Side-chain substitutions in a nanobody against a lipocalin-like protein

The target was a lipocalin-like domain-containing protein from Bacteroidales: MVCMTWGCDKKWPINGNLDGYWQLMTVETKANGTKTDCHRMYMGIQLHMVELTDLGGNGYKSFFGEFSYDEDQDIVIIKNLKGKNATSDDGQLAAIPDLNPYGINAQETVFKVVKADGKALILESDYARLTLRSF

The starting binder was this nanobody, numbered sequentially rather than by an antibody scheme: QVQLVESGGGLVQAGGSLRLSCAASGRILSDASYGWFRQAPGKEREFVAVVSPSDTNRDYAHSVKGRFTISRDNAKNTVYLQMNSLKPEDTAVYYCAVGDSSRFRFMFDYWGQGTQVTVSS

Predicted structure:
């Protein structure tokens, strides 16, 4: 049994060093190596949820979706992203071009965890390398 | 700085109803969202319901939609979960949670101790 006691239910975070609040600092697309400095854009990770939000007035949309972390393989999967005002039961997924500013180009994205020390987080997919800083 | 205390759990037969309460105290932001989560034995904690500060944006896990209702009473700093048509698979410890800011809708910084709900067939 994975977690048997009430104290185990209080233990936080389940995603280890990936859990918490992150500022997205840069997005580097792999096809052309273009590196974009992000302005007040954020990723929140908790339990099996991820939230992407624009607080910088960049005109980007905000989203939430499913997050899973395989610690043994050091792999993250982000999928089923929906607009921030949708319900979790809503079947309409976010349009891919709206996700591109966050370094995401598919509704299911597999990231390798390049670095996760609690202060810096670097995630890399076939599409992009994301550099994040805890805040 | 914020304390959350759940109550109202217990043993109920399938098809029955329970109402959970979560009393919040301490420094609570007026623009915080509240949520309910649950954890069954051998499973990870999962989302059940969330309500926005204005009580105009509510969301539910698919498995409970139409049966469970989240509501809040801001005057009492209390959030409720009305659970109807209960099923054995609803058996879990139920946790209340509240966020620390309006930056995120689905991030929760403070968690209660949980209240056990057991649904017998």
């Amino acid at each position: 049994m994975v977690c048997m006691t009430w104290g185990c239910d209080k233990k936080w975070p389940i995603n280890g060093n990936l859990d918490g609040y992150w500022q997205l600092m840069t997005v580097e697309t792999k096809a052309n190596g273009t590196k974009t400095d992000c302005h007040r854009m954020y990723m929140g990770i908790q339990l099996h949820m991820v939230e992407l939000t624009d607080l910088g007035g960049n005109g980007y949309k905000s989203f939430f979706g499913e997050f899973s972390y395989d610690e043994d393989q050091d792999i993250v999967i982000i999928k089923n992203l929906k607009g921030k005002n949708a319900t979790s039961d809503d079947g309409q997924l976010a349009a891919i071009p709206d996700l591109n500013p966050y370094g995401i180009n598919a509704q299911e994205t597999v990231f390798k965890v390049v670095k996760a020390d609690g202060k810096a987080l670097i995630l890399e997919s076939d599409y992009a390398r994301l550099t994040l800083r805890s805040f | 700085q914020v304390q959350l205390v759940e109550s109202g759990g217990g043993l109920v037969q399938a098809g029955g109803s329970l109402r959970l309460s979560c009393a919040a105290s301490g420094r609570i932001l007026s623009d915080a969202s509240y949520g309910w989560f649950r954890q069954a034995p051998g499973k990870e904690r999962e989302f059940v319901a969330v309500v926005s500060p204005s009580d105009t944006n509510r969301d539910y896990a698919h498995s409970v939609k139409g049966r469970f209702t989240i509501s809040r009473d801001n005057a009492k700093n209390t959030v409720y979960l009305q659970m109807n048509s209960l099923k054995p698979e609803d058996t879990a410890v139920y946790y209340c949670a509240v966020g620390d800011s309006s930056r995120f809708r689905f991030m929760f910084d403070y968690w209660g101790q949980g209240t056990q709900v057991t649904v017998s067939s």

All structures and binding effects were computed, and none was tested experimentally.

Trial 1. The binder received D59T in CDR2, with R103S and F104Q in CDR3. D59 had hydrogen-bonded to target S88, R103 had rested against target L55 and F135, and F104 had filled a site formed by target Y21, Y42, M43, G44, E51 and F135. For binding, the combination was predicted to be detrimental. The binder adopted a different pose, with T59 only grazing the target, S103 making no lasting contact and Q104 retaining just Y21 and F135. Smaller, polar replacements in CDR3 probably covered this largely hydrophobic surface less well.

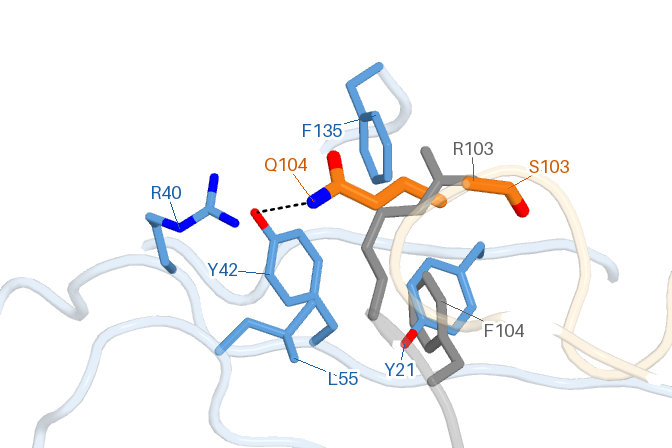
F104Q and R103S near target Y21, Y42, L55 and F135, with the parent laid onto the new pose (old side chains gray, new ones orange, target residues blue). The close-ups each come from a single predicted structure, whose polar contacts are dashed; only those that persist from model to model count as bonds in the text.

Trial 2. F106H and F108M replaced two CDR3 phenylalanines. F106 had packed against target M49 and F64, and the backbones of F106 and F108 had hydrogen-bonded to target E51 and Q46, respectively. With these substitutions, binding was expected to weaken greatly. No reliable pose emerged. Histidine may have been too small and polar for M49 and F64, although F108M could also have been responsible.

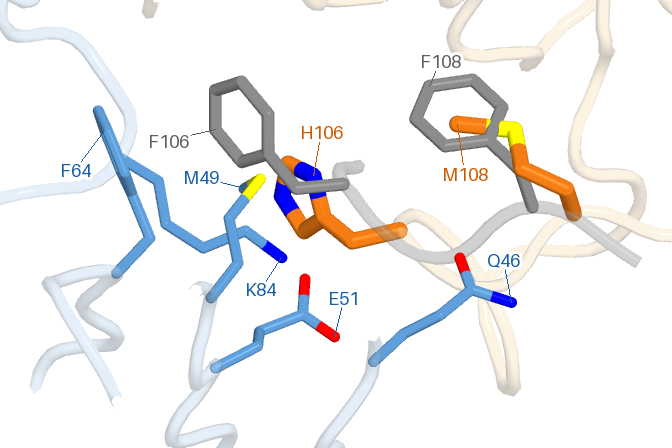
F106H and F108M with target Q46, M49, E51 and F64.

Trial 3. R58F changed a CDR2 residue that only brushed target T87, while F104Y added a hydroxyl to the ring lying against target G44 and its neighbors. The modeled verdict was a probable impairment. F58 remained peripheral, and Y104 kept only target Y21. Binder M107 also shifted, losing target G20 and gaining M49 and V50. The site apparently had little room for a hydroxyl.

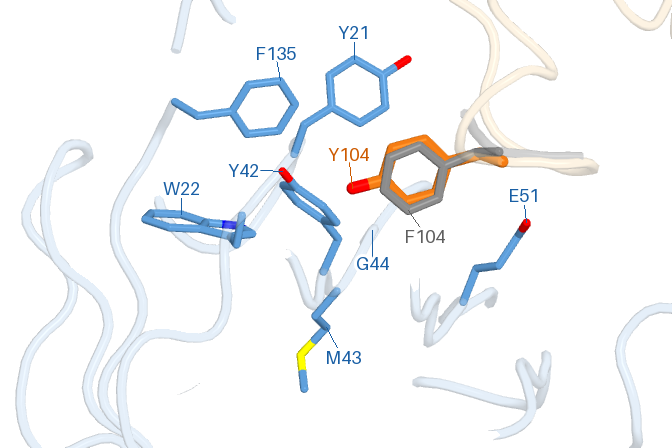
F104Y with target Y21, Y42, M43, G44, E51 and F135.

Trial 4. F104Y was combined with R105L and M107V. Beside the well-packed F104, R105 had hydrogen-bonded to target E51, K84 and A86, and M107 had lain along target G20, Y21 and G44 to Q46. Relative to the parent, the variant was predicted to be a far poorer binder. It could not be placed with confidence. Short, branched valine probably lacked methionine's reach, adding to any cost of the other changes.

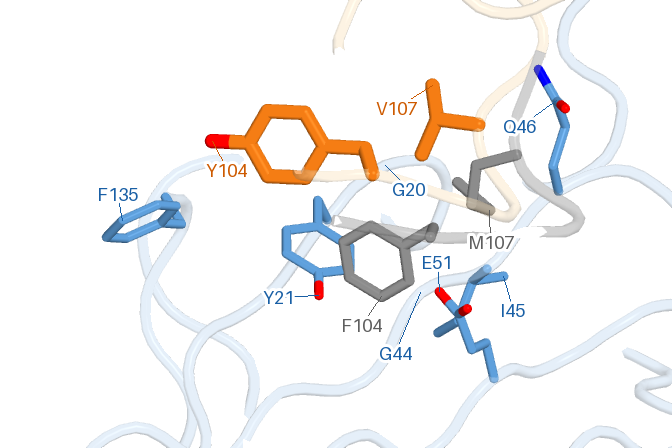
F104Y and M107V with target G20, Y21, G44, Q46 and F135.

Trial 5. N57S altered a CDR2 residue that grazed target N85, and R105P altered one whose backbone hydrogen-bonded to target E51. The variant was expected to fall far short of the parent. Its pose was uncertain. Proline was the likelier cause, since it lacks an amide hydrogen and restricts backbone geometry.

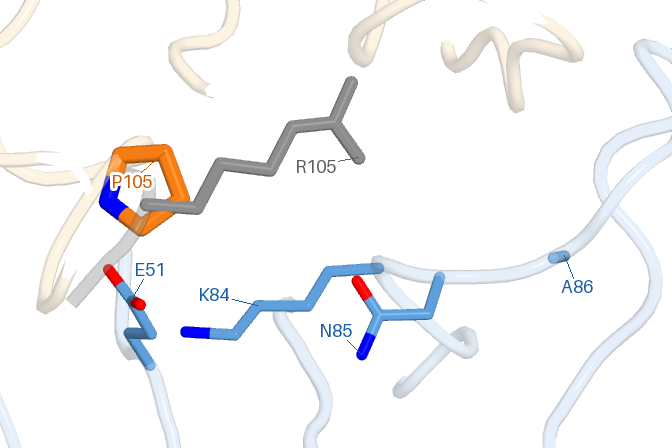
R105P with target E51, K84, N85 and A86.

Trial 6. R103E reversed the charge beside target L55 and F135, and F104L removed the aromatic ring near target Y21 and Y42. Against the parent, the variant was computed to bind much more weakly. No dependable complex was found. A carboxylate may have been unwelcome on this surface, and leucine may have matched the ring's site poorly.

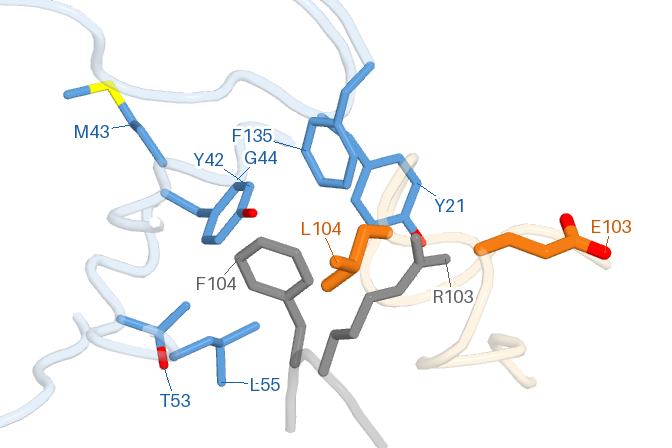
F104L and R103E with target Y21, Y42, L55 and F135, the variant laid onto the parent's pose.

Trial 7. F106W enlarged the ring against target M49 and F64, while D109Y replaced a CDR3 residue hydrogen-bonded to target Y21. For binding, the pair was predicted to be strongly detrimental. The pose was unresolved, so crowding by either bulky residue was plausible but unconfirmed.

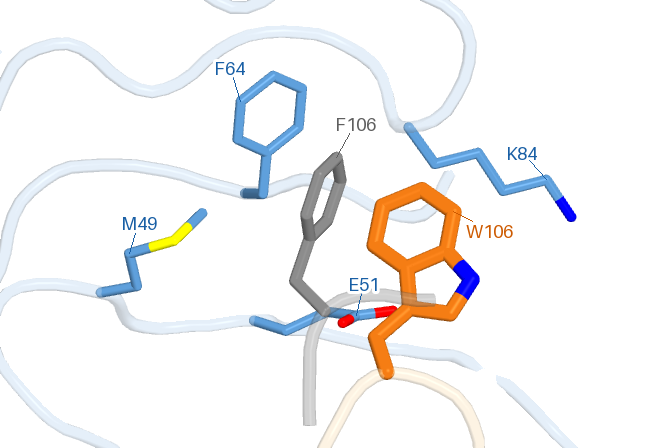
F106W with target M49, E51, F64 and K84, the variant laid onto the parent's pose.

Trial 8. D59E lengthened the side chain touching target T87 and S88, and R103H put a ring beside target L55 and F135. With both introduced, binding was expected to improve. E59 gave up the S88 hydrogen bonds and reached target F64. H103 kept L55, and its backbone hydrogen-bonded to target K84. Framework F47 of the binder gained target M49, while R105 lost its bond to target A86. The new packing may have outweighed the lost bonds, though neither substitution could be credited alone. This variant became the parent.

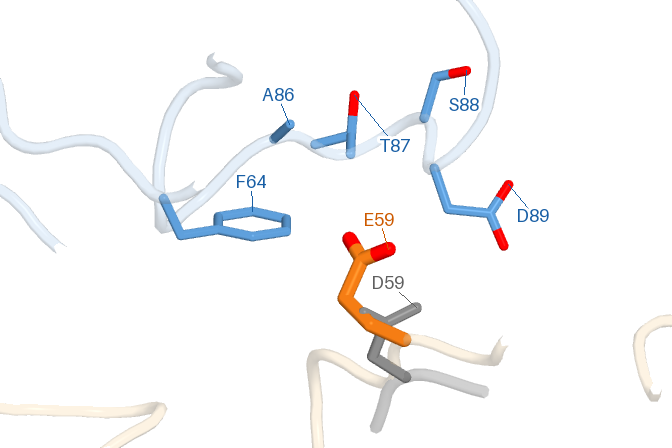
D59E with target F64, T87, S88 and D89.

Trial 9. H103F changed the ring against target L55, and F104A truncated the residue contacting target Y21, Y42, G44, E51, T53 and F135. The modeled verdict was a probable severe impairment. There was no credible pose. Alanine presumably left the site nearly empty, and a phenylalanine one position earlier did not compensate.

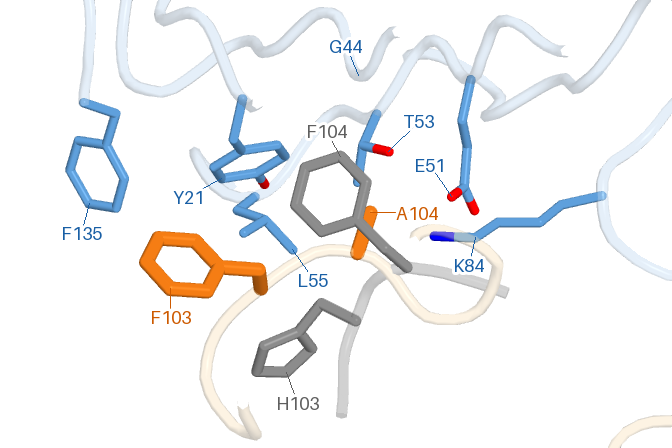
F104A and H103F with target Y21, G44, L55 and F135.

Trial 10. R105E and D109W replaced residues that hydrogen-bonded to target E51 and K84, and to target Y21, respectively. They were predicted to make a much poorer binder than the parent. The pose shifted. E105 kept the backbone bond to E51 but lost K84, and W109 packed against Y21 without a hydrogen bond. Repulsion between E105 and target E51, or the bulk of tryptophan, could have displaced the loop.

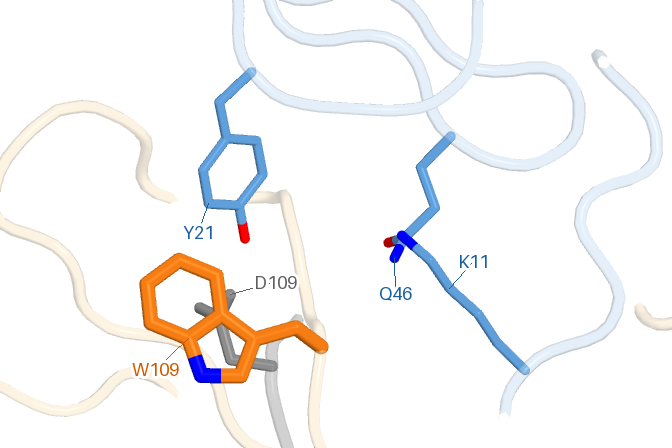
D109W with target K11, Y21 and Q46.

Trial 11. R58N, F104L and D109T came together. R58 had made no persistent contact, F104 had occupied its site by target G44, and D109 had bonded to target Y21. The variant was expected to fall well short of the parent. In a shifted pose, L104 touched only Y21, N58 and T109 had no stable partners, and binder M107 lost Y21. Hydrophobicity alone seemed insufficient at 104, where a flat ring probably mattered.

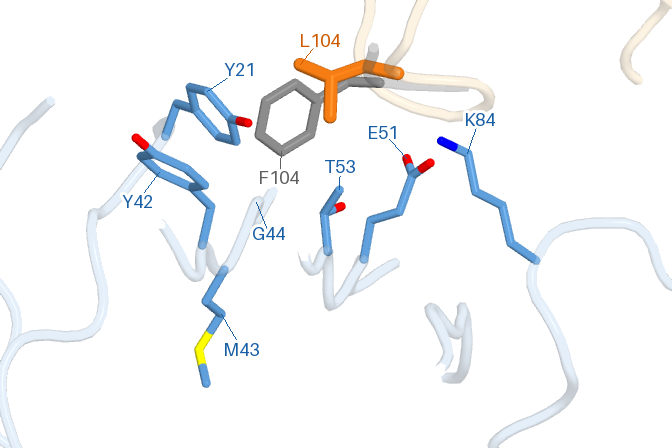
F104L with target Y21, Y42, G44 and E51.

Trial 12. R58T, H103D and D109G changed, in order, a residue clear of the target, the ring on target L55 and a hydrogen-bond partner of target Y21. The variant was computed to bind far more weakly than the parent. No trustworthy pose was obtained. As in trial 6, an acid at 103 was a suspect, but its effect was not isolated.

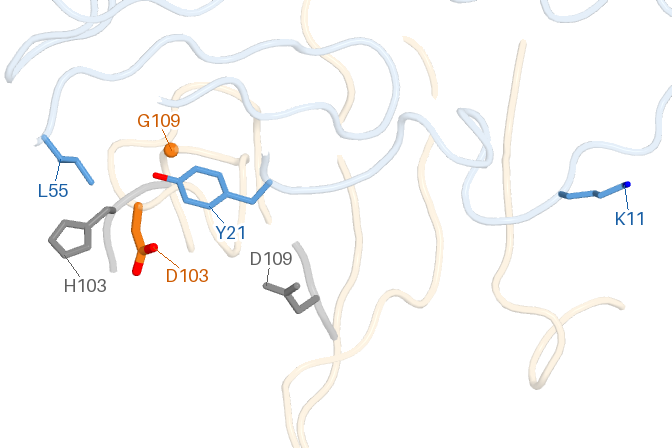
H103D and D109G with target K11, Y21 and L55.

Trial 13. N57S, E59N and R105M were introduced. N57 had skimmed target N85 and A86, E59 had packed against target F64, and R105 had bonded to target E51 and K84. For binding, the set was predicted to be beneficial. S57 stayed marginal, N59 kept F64, and M105 preserved the backbone bond to E51 while losing the bond to K84. Binder S101 gained contact with target Y21. The contacts did not clearly explain the gain, though neutral residues at 59 and 105 may have been cheaper to bury. All three substitutions passed into the new parent.

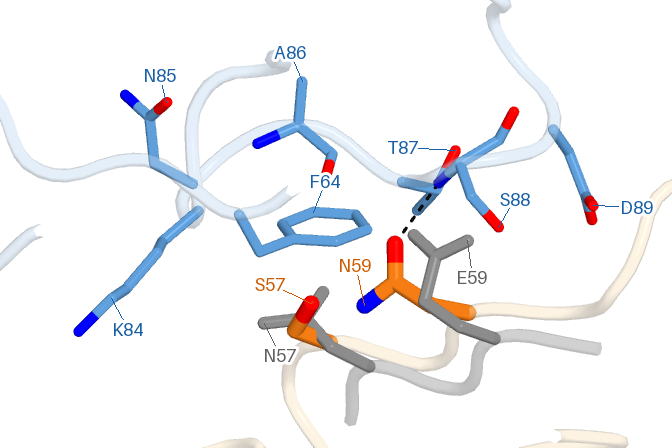
E59N and N57S with target F64, K84, N85 and A86.

Trial 14. N59D and H103D introduced two acids. N59 had touched target F64, while H103 by now lay against target Y42, L55 and F135, its backbone bonded to target T53. With this pair, binding was expected to weaken sharply. D59 kept F64 and added S88. D103 lost Y42 and F135, and its backbone bond moved to K84. Binder S101 and F104 lost target Y21 and M43, respectively, although D109 packed against Y21. Since the starting design had accommodated D59, replacing the ring at 103 with a charge was probably the greater cost.

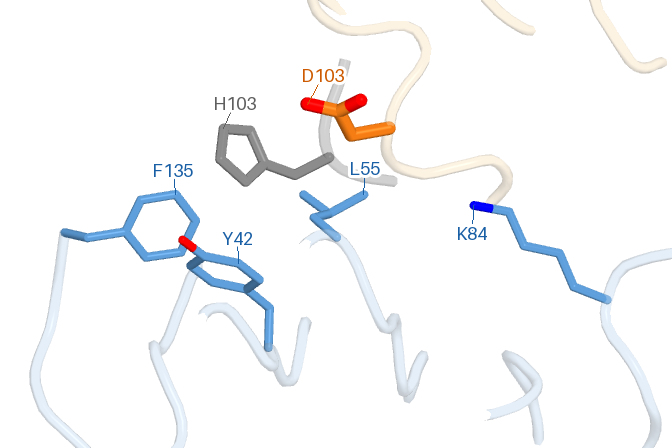
H103D with target Y42, L55, K84 and F135.

Trial 15. F104L again removed the ring by target Y21 and G44, and F108G stripped the side chain from the residue whose backbone bonded to target Q46. The modeled verdict was a probable large impairment. The binder found no convincing pose. Glycine may have loosened the loop, compounding the lost packing at 104.

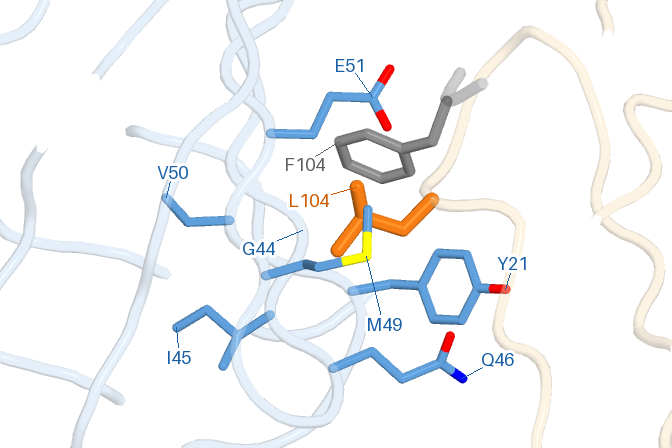
F104L with target Y21, G44, Q46 and E51, the variant laid onto the parent's pose.

Trial 16. F106Y added a hydroxyl to the ring against target M49, E51 and F64, and D109G removed a side chain bonded to target Y21. Relative to the parent, the variant was predicted to be a better binder. Y106 lost M49 but kept E51 and F64, and it both packed against target K84 and hydrogen-bonded to its backbone. G109 only grazed Y21, which instead bonded to binder D100. The hydroxyl had apparently found a polar partner while D100 took over from D109, though the two effects were not separated. Both substitutions were kept.

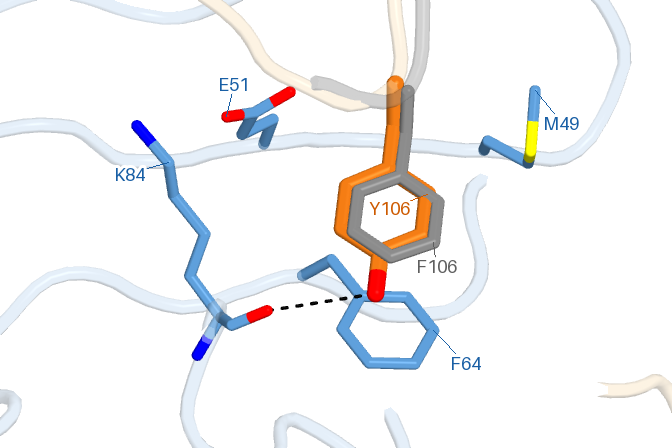
F106Y with target M49, E51, F64 and K84.

The last variant was the best overall and was predicted to bind far better than the starting design, with a confidently modeled interface. Relative to the start, it carried N57S, D59N, R103H, R105M, F106Y and D109G: QVQLVESGGGLVQAGGSLRLSCAASGRILSDASYGWFRQAPGKEREFVAVVSPSDTSRNYAHSVKGRFTISRDNAKNTVYLQMNSLKPEDTAVYYCAVGDSSHFMYMFGYWGQGTQVTVSS

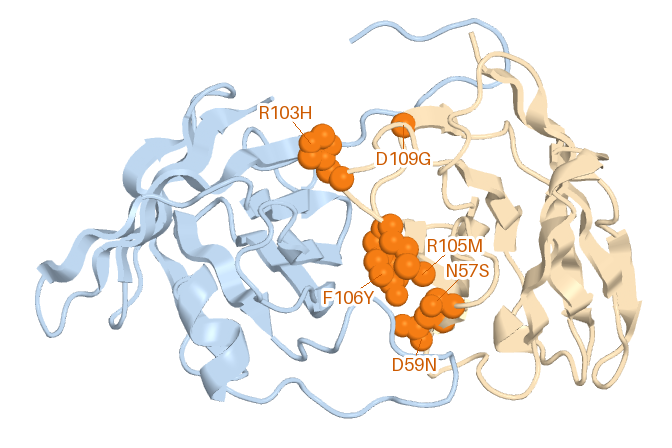
The final complex, with the target pale blue, the binder pale orange and side chains differing from the start as orange spheres.

The predictions favored an interface carried by binder CDR3 residues 103 to 108, although the substitutions always came in groups, so each preference remains an inference. Position 104 called for phenylalanine against target Y21, Y42, G44 and F135, as every variant that replaced it fared worse, even with tyrosine. Histidine suited 103, beside target L55, whereas acids there appeared only in much weaker predicted binders. At 106, tyrosine could pack against target F64 and bond to K84, while variants with histidine or tryptophan did badly.

The models also favored flexible, unbranched methionines at 105 and 107 and retention of F108, preserving the backbone bonds from 105 and 106 to target E51 and from 108 to target Q46. Proline or glutamate at 105 and bulky aromatics at 109 appeared best avoided, while glycine served at 109 when D100 bonded to target Y21. Around this core, the best design placed small, neutral polar residues at 57 and 59, near target N85 and F64, and kept framework F37 and F47 against target M49.